# Reshaping a nanobody against SAB0986

The starting design was a nanobody that sat across a helix and a neighbouring strand of SAB0986, a UPF0298 protein from Staphylococcus aureus. Nothing here was measured: all structures and outcomes are computed predictions.

Target sequence: MNLIPRTSIVVYLKHMKHERQIRKYGHIVHSNRDRKFVIMYVNEQDVDQIVHKLMQLKYVRHIDGSPYKYLKKTYEKEKHEIYN

Starting nanobody: EVQLVESGGGLVQPGGSLRLSCAASGFTLSNSYTSWVRQAPGKGLEWIGTILRGGLTNYNPSLKSLVTISRDNSKNTLYLQMNSLRAEDTATYYCAAPGPGSYPVGIYNLQYWGQGTTVTVSS

Co-folded model of the target and the binder:
Amino acid sequence: MNLIPRTSIVVYLKHMKHERQIRKYGHIVHSNRDRKFVIMYVNEQDVDQIVHKLMQLKYVRHIDGSPYKYLKKTYEKEKHEIYN
Amino acid sequence: EVQLVESGGGLVQPGGSLRLSCAASGFTLSNSYTSWVRQAPGKGLEWIGTILRGGLTNYNPSLKSLVTISRDNSKNTLYLQMNSLRAEDTATYYCAAPGPGSYPVGIYNLQYWGQGTTVTVSS
């Protein structure tokens, strides 16, 4: 039983009005209007092609391939519970 | 023990060309996104471009016509070809890589950096 591996990317936009235009590149699971980014799930095998296409768009500022800094708060809470 | 070592910097005349190298050890370049970034004296970091695992490359639009990033997987070495250099291209040039499982394009979340190689463009 094989699952298609998926991963997330963080796409930073110049303006959040462009969120609609990037929906075709992957499944948006989170949008942050104040910080102007979306978190998008994509198949791992497609990551490079999607990143390449997104970074050609004039309204994309940069891409972070890990939402780690947005999950850091939850990780630190779980770390405290695990160790004591 | 990830290491990145840049080389090939130096003095070059305006209009000239220069190829920088970045030798990587401790990881395989073709399994990572790897970037070139520069810092002019007294200025902030400026992203030059990123080469993806399969060789696709994204560039800073303001530099796209002046630079080419390439990679030799057999030597685990990244290259930056710069053409038509001007005084404003004087900077320290770095190669950089993310931590495991990360796909950054831009200057953010680059965990490993080389020491840099300095390019001076002067007549």

Residues are numbered sequentially along each chain, without an antibody scheme. The nanobody's CDR2 loop covered the helix, with Leu52, Leu56 and Asn58 gathered around target His52 and Arg53 forming salt bridges to target Glu44 and Asp48. Tyr33 of CDR1 also hydrogen-bonded to Asp48, and framework Trp47 rested on target Met55.

CDR3 followed the strand. Its Tyr103 lay against target Thr7, Val47 and Gly65, Val105 paired backbones with target Ile63, Tyr108 leaned on target His62, and Asn109 hydrogen-bonded to target Asp64.

## 1. Y103I/Y108T

Y103I/Y108T greatly reduced predicted binding. Nanobody Ile103 touched target Val51 and Gly65 but lacked the tyrosine's hydrogen bond to Glu44, while the short Thr108 hardly reached target His62. The pose shifted and the backbone pairing with target Ile63 was lost. Neither swap could be blamed alone.

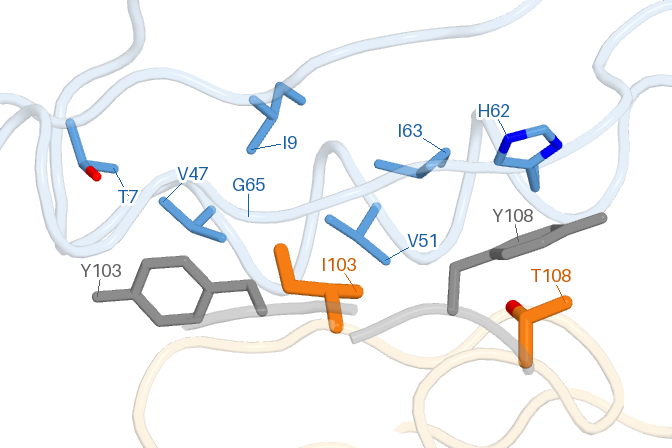
Y103I/Y108T near target Val51, His62 and Gly65, with old side chains gray, new ones orange and target residues blue. These views use one predicted model apiece and draw its polar contacts as dashes; the discussion ignores those that don't recur across predictions.

## 2. L52Y/T57Y/Y108T

The L52Y/T57Y/Y108T variant ranked far worse than the parent sequence and could not be placed reliably. Nanobody Leu52 had fitted against target Asp48, Val51 and His52, so a tyrosine may have crowded that spot, though the other swaps could also have mattered.

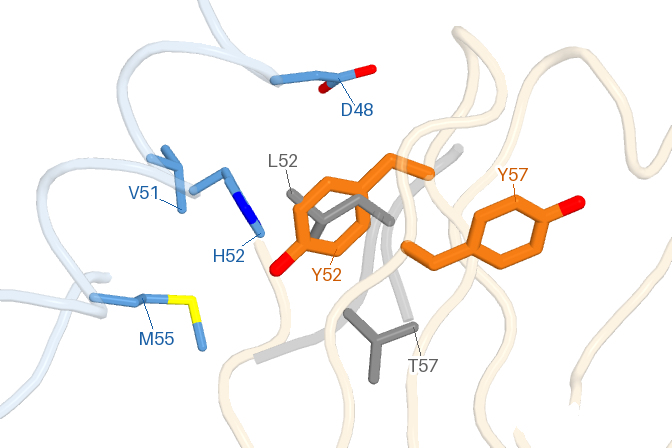
L52Y/T57Y beside target Asp48, Val51, His52 and Met55.

## 3. Y33W/Q111E

Y33W/Q111E was predicted to impair binding. Nanobody Trp33 kept a hydrogen bond to target Asp48, but its larger ring rested on Val51 instead, and Glu111 only grazed target Lys69. Nanobody Tyr103 lost target Val47, yet new contacts appeared elsewhere, leaving the decline without a clear cause.

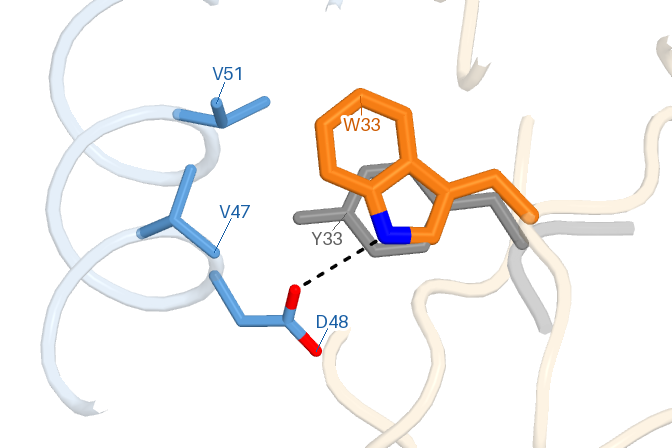
Y33W with target Val47, Asp48 and Val51.

## 4. G54R/L56H

With G54R/L56H, the modelled interaction got much weaker, and no dependable pose emerged. Nanobody Gly54 had sat at the edge of target Asp48, and Leu56 against target Gln49 and His52. Arginine's bulk may have outweighed its attractive charge, or the more polar histidine may have replaced leucine poorly.

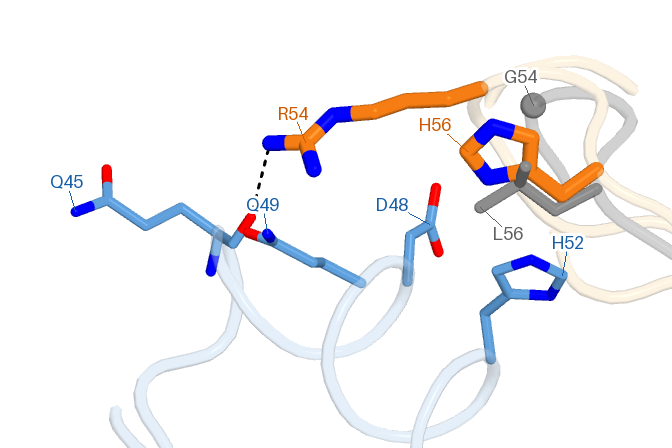
G54R/L56H near target Asp48, Gln49 and His52.

## 5. Y33R/Y108T

Y33R/Y108T ranked worse. Nanobody Arg33 made salt bridges to target Glu44 and Asp48, but the pose moved and nanobody Arg53 lost its own bridge to Asp48, suggesting that the arginines competed. Thr108 also gave up the tyrosine's packing against target His62.

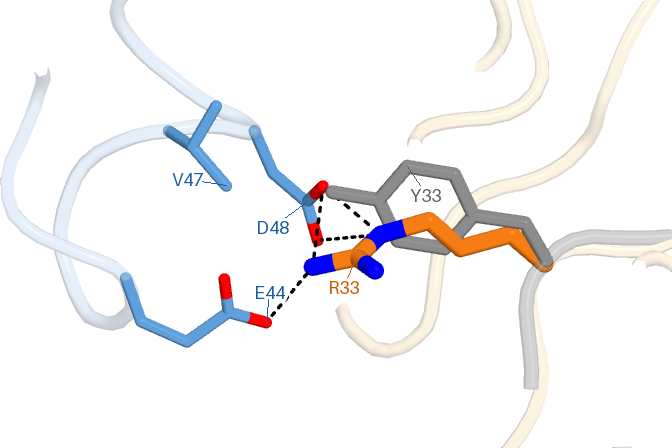
Y33R near target Glu44 and Asp48, with the old binder laid onto the new pose.

## 6. G54R/S102T

Predicted binding fell sharply with G54R/S102T. Both original residues had only brushed the target, and the variant had no trustworthy pose to inspect. Two large losses now shared nanobody Arg54, which cast suspicion on it without isolating it.

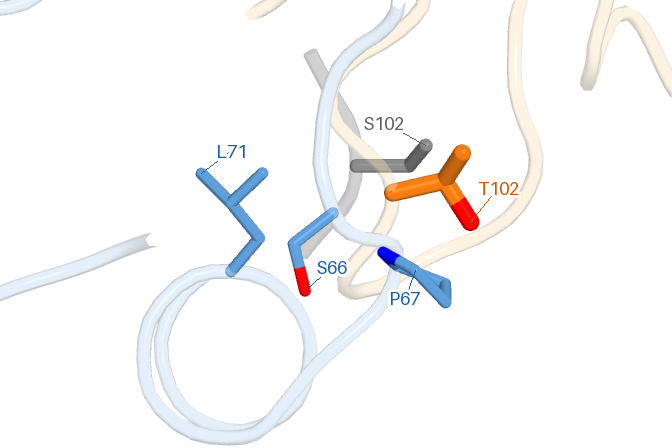
S102T near target Ser66, Pro67 and Leu71, with the old binder laid onto the new pose.

## 7. Y103K/P104M

Y103K/P104M left predicted binding essentially unchanged. Nanobody Lys103 surrendered the tyrosine's packing and hydrogen bond, whereas Met104 reached target Ser66 and Leu71, which proline had not. In the shifted pose, framework Leu45 also met the target's C-terminal end. These gains may have offset the losses.

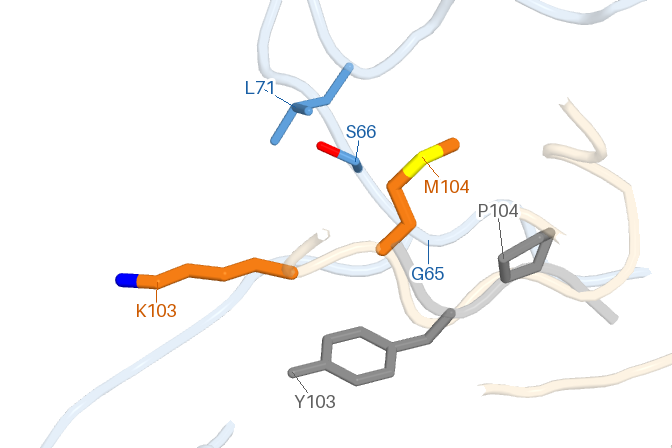
Y103K/P104M near target Gly65, Ser66 and Leu71, with the old binder laid onto the new pose.

## 8. Y103I/N109G/Q111D

Y103I/N109G/Q111D ranked about level with the parent sequence. The nanobody shifted, placing Ile103 against target Thr7 and Ser66, while Gly109 held target Asp64 through its backbone. Asp111 added a salt bridge to target Lys69, perhaps compensating for nanobody Val105 letting go of target Met55 and Ile63.

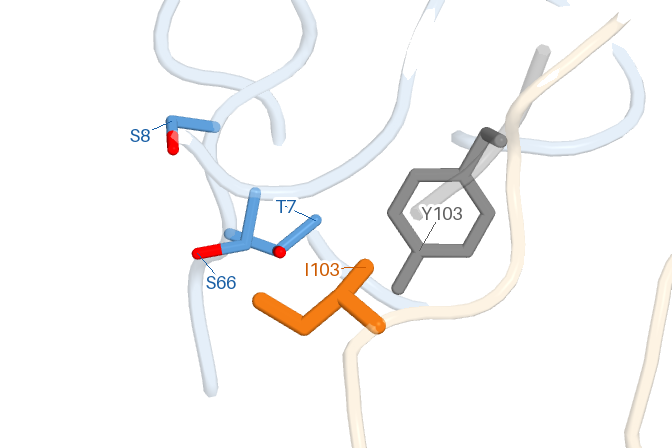
Y103I near target Thr7 and Ser66, with the old binder laid onto the new pose.

## 9. R53K/T57H/P104L

R53K/T57H/P104L weakened the modelled interaction. Nanobody Lys53 kept a backbone hydrogen bond to target Asp48 but formed neither of arginine's salt bridges. His57 gained a backbone bond to target His52, and Leu104 stayed peripheral. Arginine's broad charged group may have suited the acidic patch better than lysine's single amine.

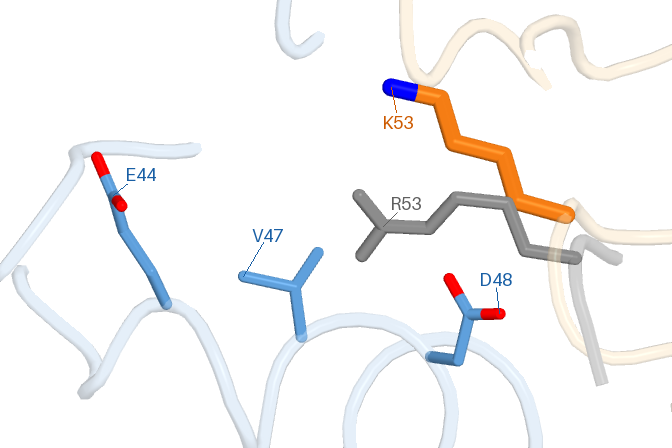
R53K with target Glu44, Val47 and Asp48.

## 10. T57S/S102H

T57S/S102H improved predicted binding and became the parent sequence. As the pose adjusted, two marginal nanobody positions engaged: Ser57 bonded through its backbone to target His52, and His102 lay against target Asp64 and hydrogen-bonded to it. Histidine's longer reach plausibly helped, although the swaps were not tested separately.

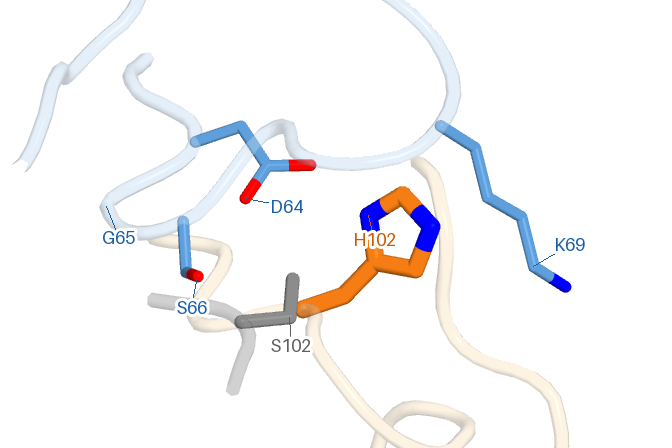
S102H with target Asp64, Gly65, Ser66 and Lys69.

## 11. Y103I/P104S

Y103I/P104S ranked better and was carried forward. Nanobody Tyr103 had lost target Val47 in the previous step. In another shifted pose, Ile103 recovered that hydrophobic contact and kept the backbone pairing with target Gly65. Ser104 made little contact, but removing proline may have let the loop settle. Isoleucine's mixed history suggested that its surroundings mattered.

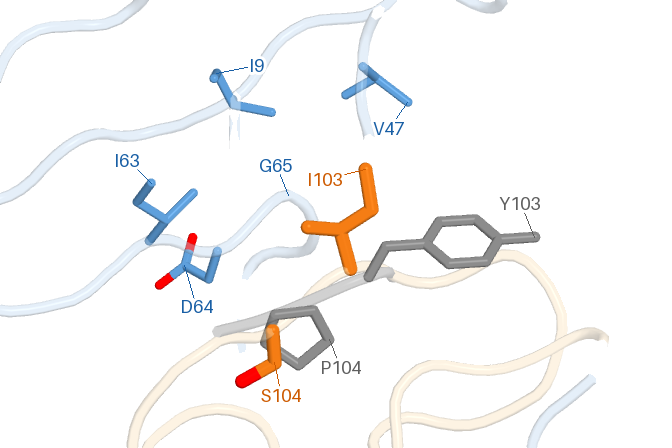
Y103I/P104S near target Val47, Asp64 and Gly65, with the old binder laid onto the new pose.

## 12. S32N/G54V/S57I

S32N/G54V/S57I made no appreciable difference to predicted binding and was not kept. Nanobody Val54 added packing and a backbone hydrogen bond at target Asp48, Ile57 made a backbone bond to target His52, and Asn32 stayed out of contact. Ile103 slipped off target Val47, possibly cancelling the gains.

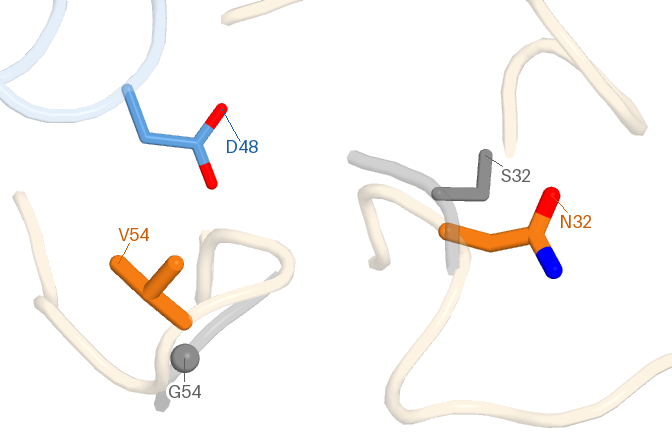
G54V and S32N, shown with target Asp48.

## 13. G54V/Y108T/Q111A

The modelled interaction got slightly stronger with G54V/Y108T/Q111A, which became the parent sequence. Nanobody Val54 again engaged target Asp48, this time with Ile103 staying on target Val47. Thr108 traded packing on target His62 for a hydrogen bond to Asp64, while Ala111 made no lasting contact. Closer engagement of both aspartates may explain the small gain.

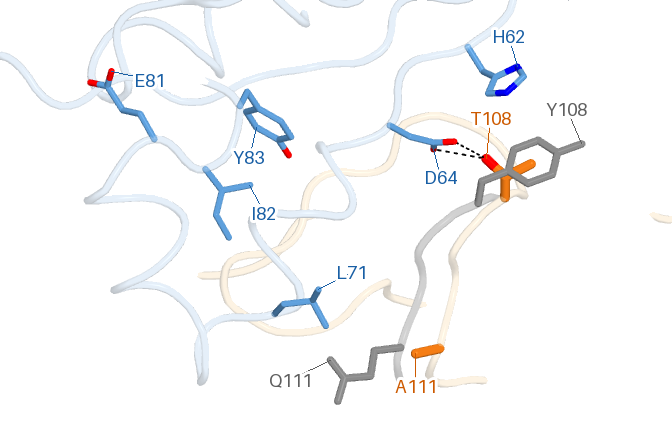
Y108T/Q111A with target residues including His62, Asp64 and Leu71.

## 14. S57T/T108Y

Restoring two original residues with S57T/T108Y left the ranking about the same, and the parent sequence stood. Nanobody Tyr108 returned to target His62 in place of threonine's bond to Asp64, and Thr57 made a backbone bond to target His52. Either arrangement seemed acceptable here.

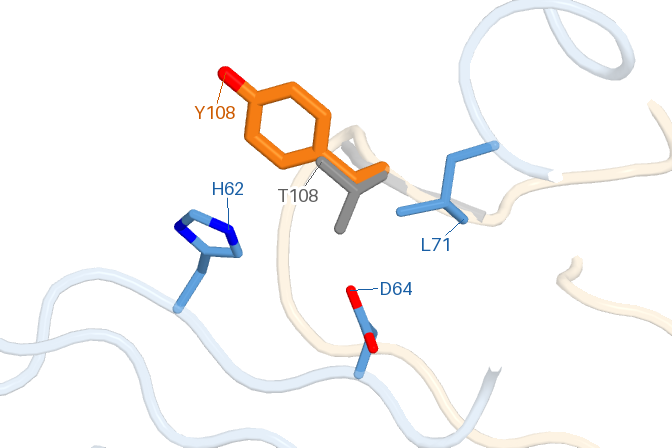
T108Y near target His62 and Asp64, with the old binder laid onto the new pose.

## 15. N58S/I103E

N58S/I103E reduced predicted binding. The shorter nanobody Ser58 still touched target Met55 but lost asparagine's hydrogen bonds and packing at His52. Glu103 formed a salt bridge to target Lys69, yet also brought negative charge close to target Glu44. The lost bonds, the repulsion or both could have been responsible.

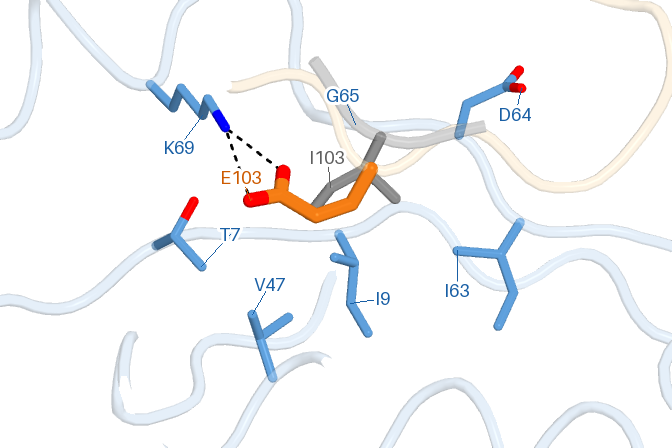
I103E with target Val47, Gly65 and Lys69.

## 16. H102S/I103Y

Predicted binding was about unchanged by H102S/I103Y, so neither swap was kept. Nanobody His102 no longer had a steady contact, whereas Ser102 hydrogen-bonded to target Ser66. Tyr103 exchanged the pairing with target Gly65 for a bond to Glu44 and packing against Thr7 and Ile9, apparently an even trade.

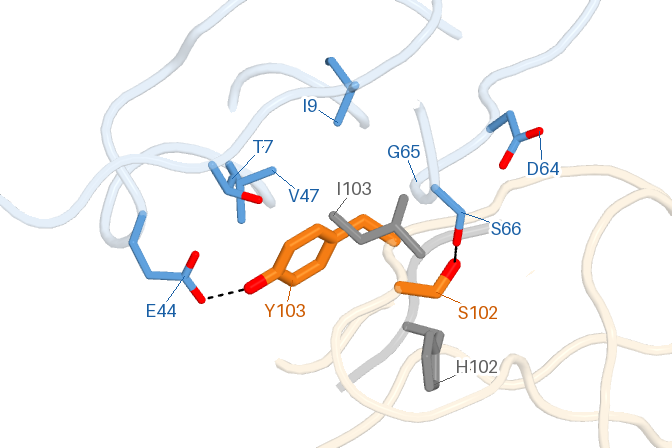
H102S/I103Y with target Thr7, Ile9, Glu44 and Ser66.

## 17. V54S/S57T/I103Y

V54S/S57T/I103Y ranked slightly worse. Nanobody Ser54 kept valine's contacts with target Asp48 and added a hydrogen bond, Thr57 made a backbone bond to target His52, and Tyr103 repeated its previous trade. Nanobody Thr108 lost its bond to target Asp64, but that had also happened in variant 16, so the contacts did not clearly explain the dip.

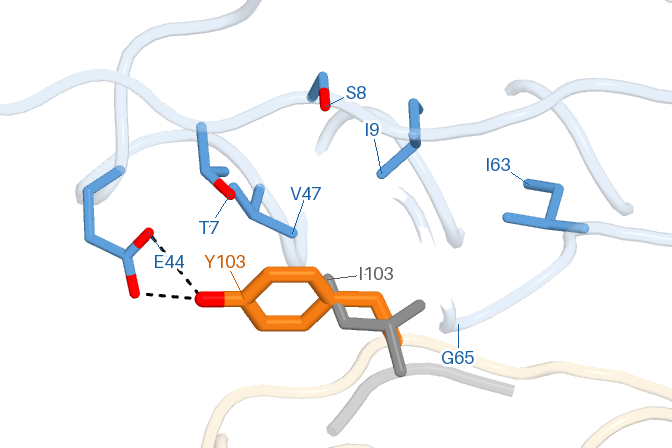
I103Y with target Thr7, Ile9, Glu44 and Val47.

## What this target wants from a binder

The best design was variant 13, carrying G54V/T57S/S102H/Y103I/P104S/Y108T/Q111A relative to the start. It ranked far better than the starting nanobody, and its interface was predicted with confidence.

Final nanobody: EVQLVESGGGLVQPGGSLRLSCAASGFTLSNSYTSWVRQAPGKGLEWIGTILRVGLSNYNPSLKSLVTISRDNSKNTLYLQMNSLRAEDTATYYCAAPGPGHISVGITNLAYWGQGTTVTVSS

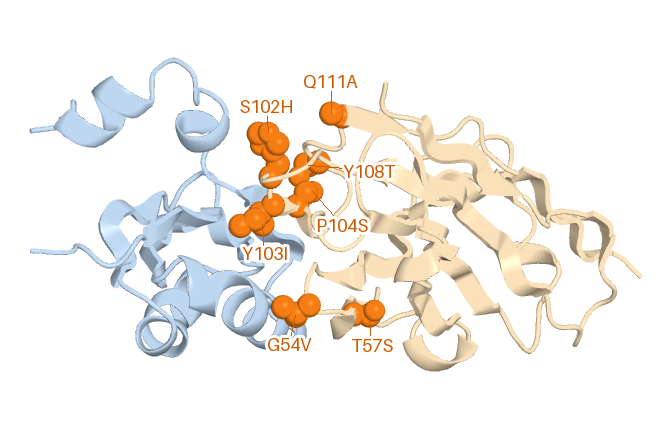
The final complex, with the target pale blue, the binder pale orange and side chains that differ from the start as orange spheres.

On the helix, the predictions favored surrounding target Asp48 with a hydrogen-bonding Tyr33, a positively charged Arg53 and a compact residue such as Val54. Hydrophobic Trp47, Leu52 and Leu56 of the nanobody covered the patch formed by target Val51, His52 and Met55, while nanobody Asn58 supplied an amide to bond with His52.

Along the strand, they favored a CDR3 combining hydrophobic packing with backbone pairing: Ile103 with target Val47 and Gly65, and Val105 with target Met55 and Ile63. Polar Thr108 and Asn109 bonded to target Asp64. This loop allowed alternatives, including tyrosine at 103 or 108, and Ile103 was part of a gain only alongside Ser104, after T57S/S102H was in place.

The predictions argued against larger residues at nanobody positions 33 and 52, arginine at 54, replacing Arg53 or Asn58, and an acid at 103 near target Glu44. Each of those swaps came with others, so they are cautions rather than isolated effects.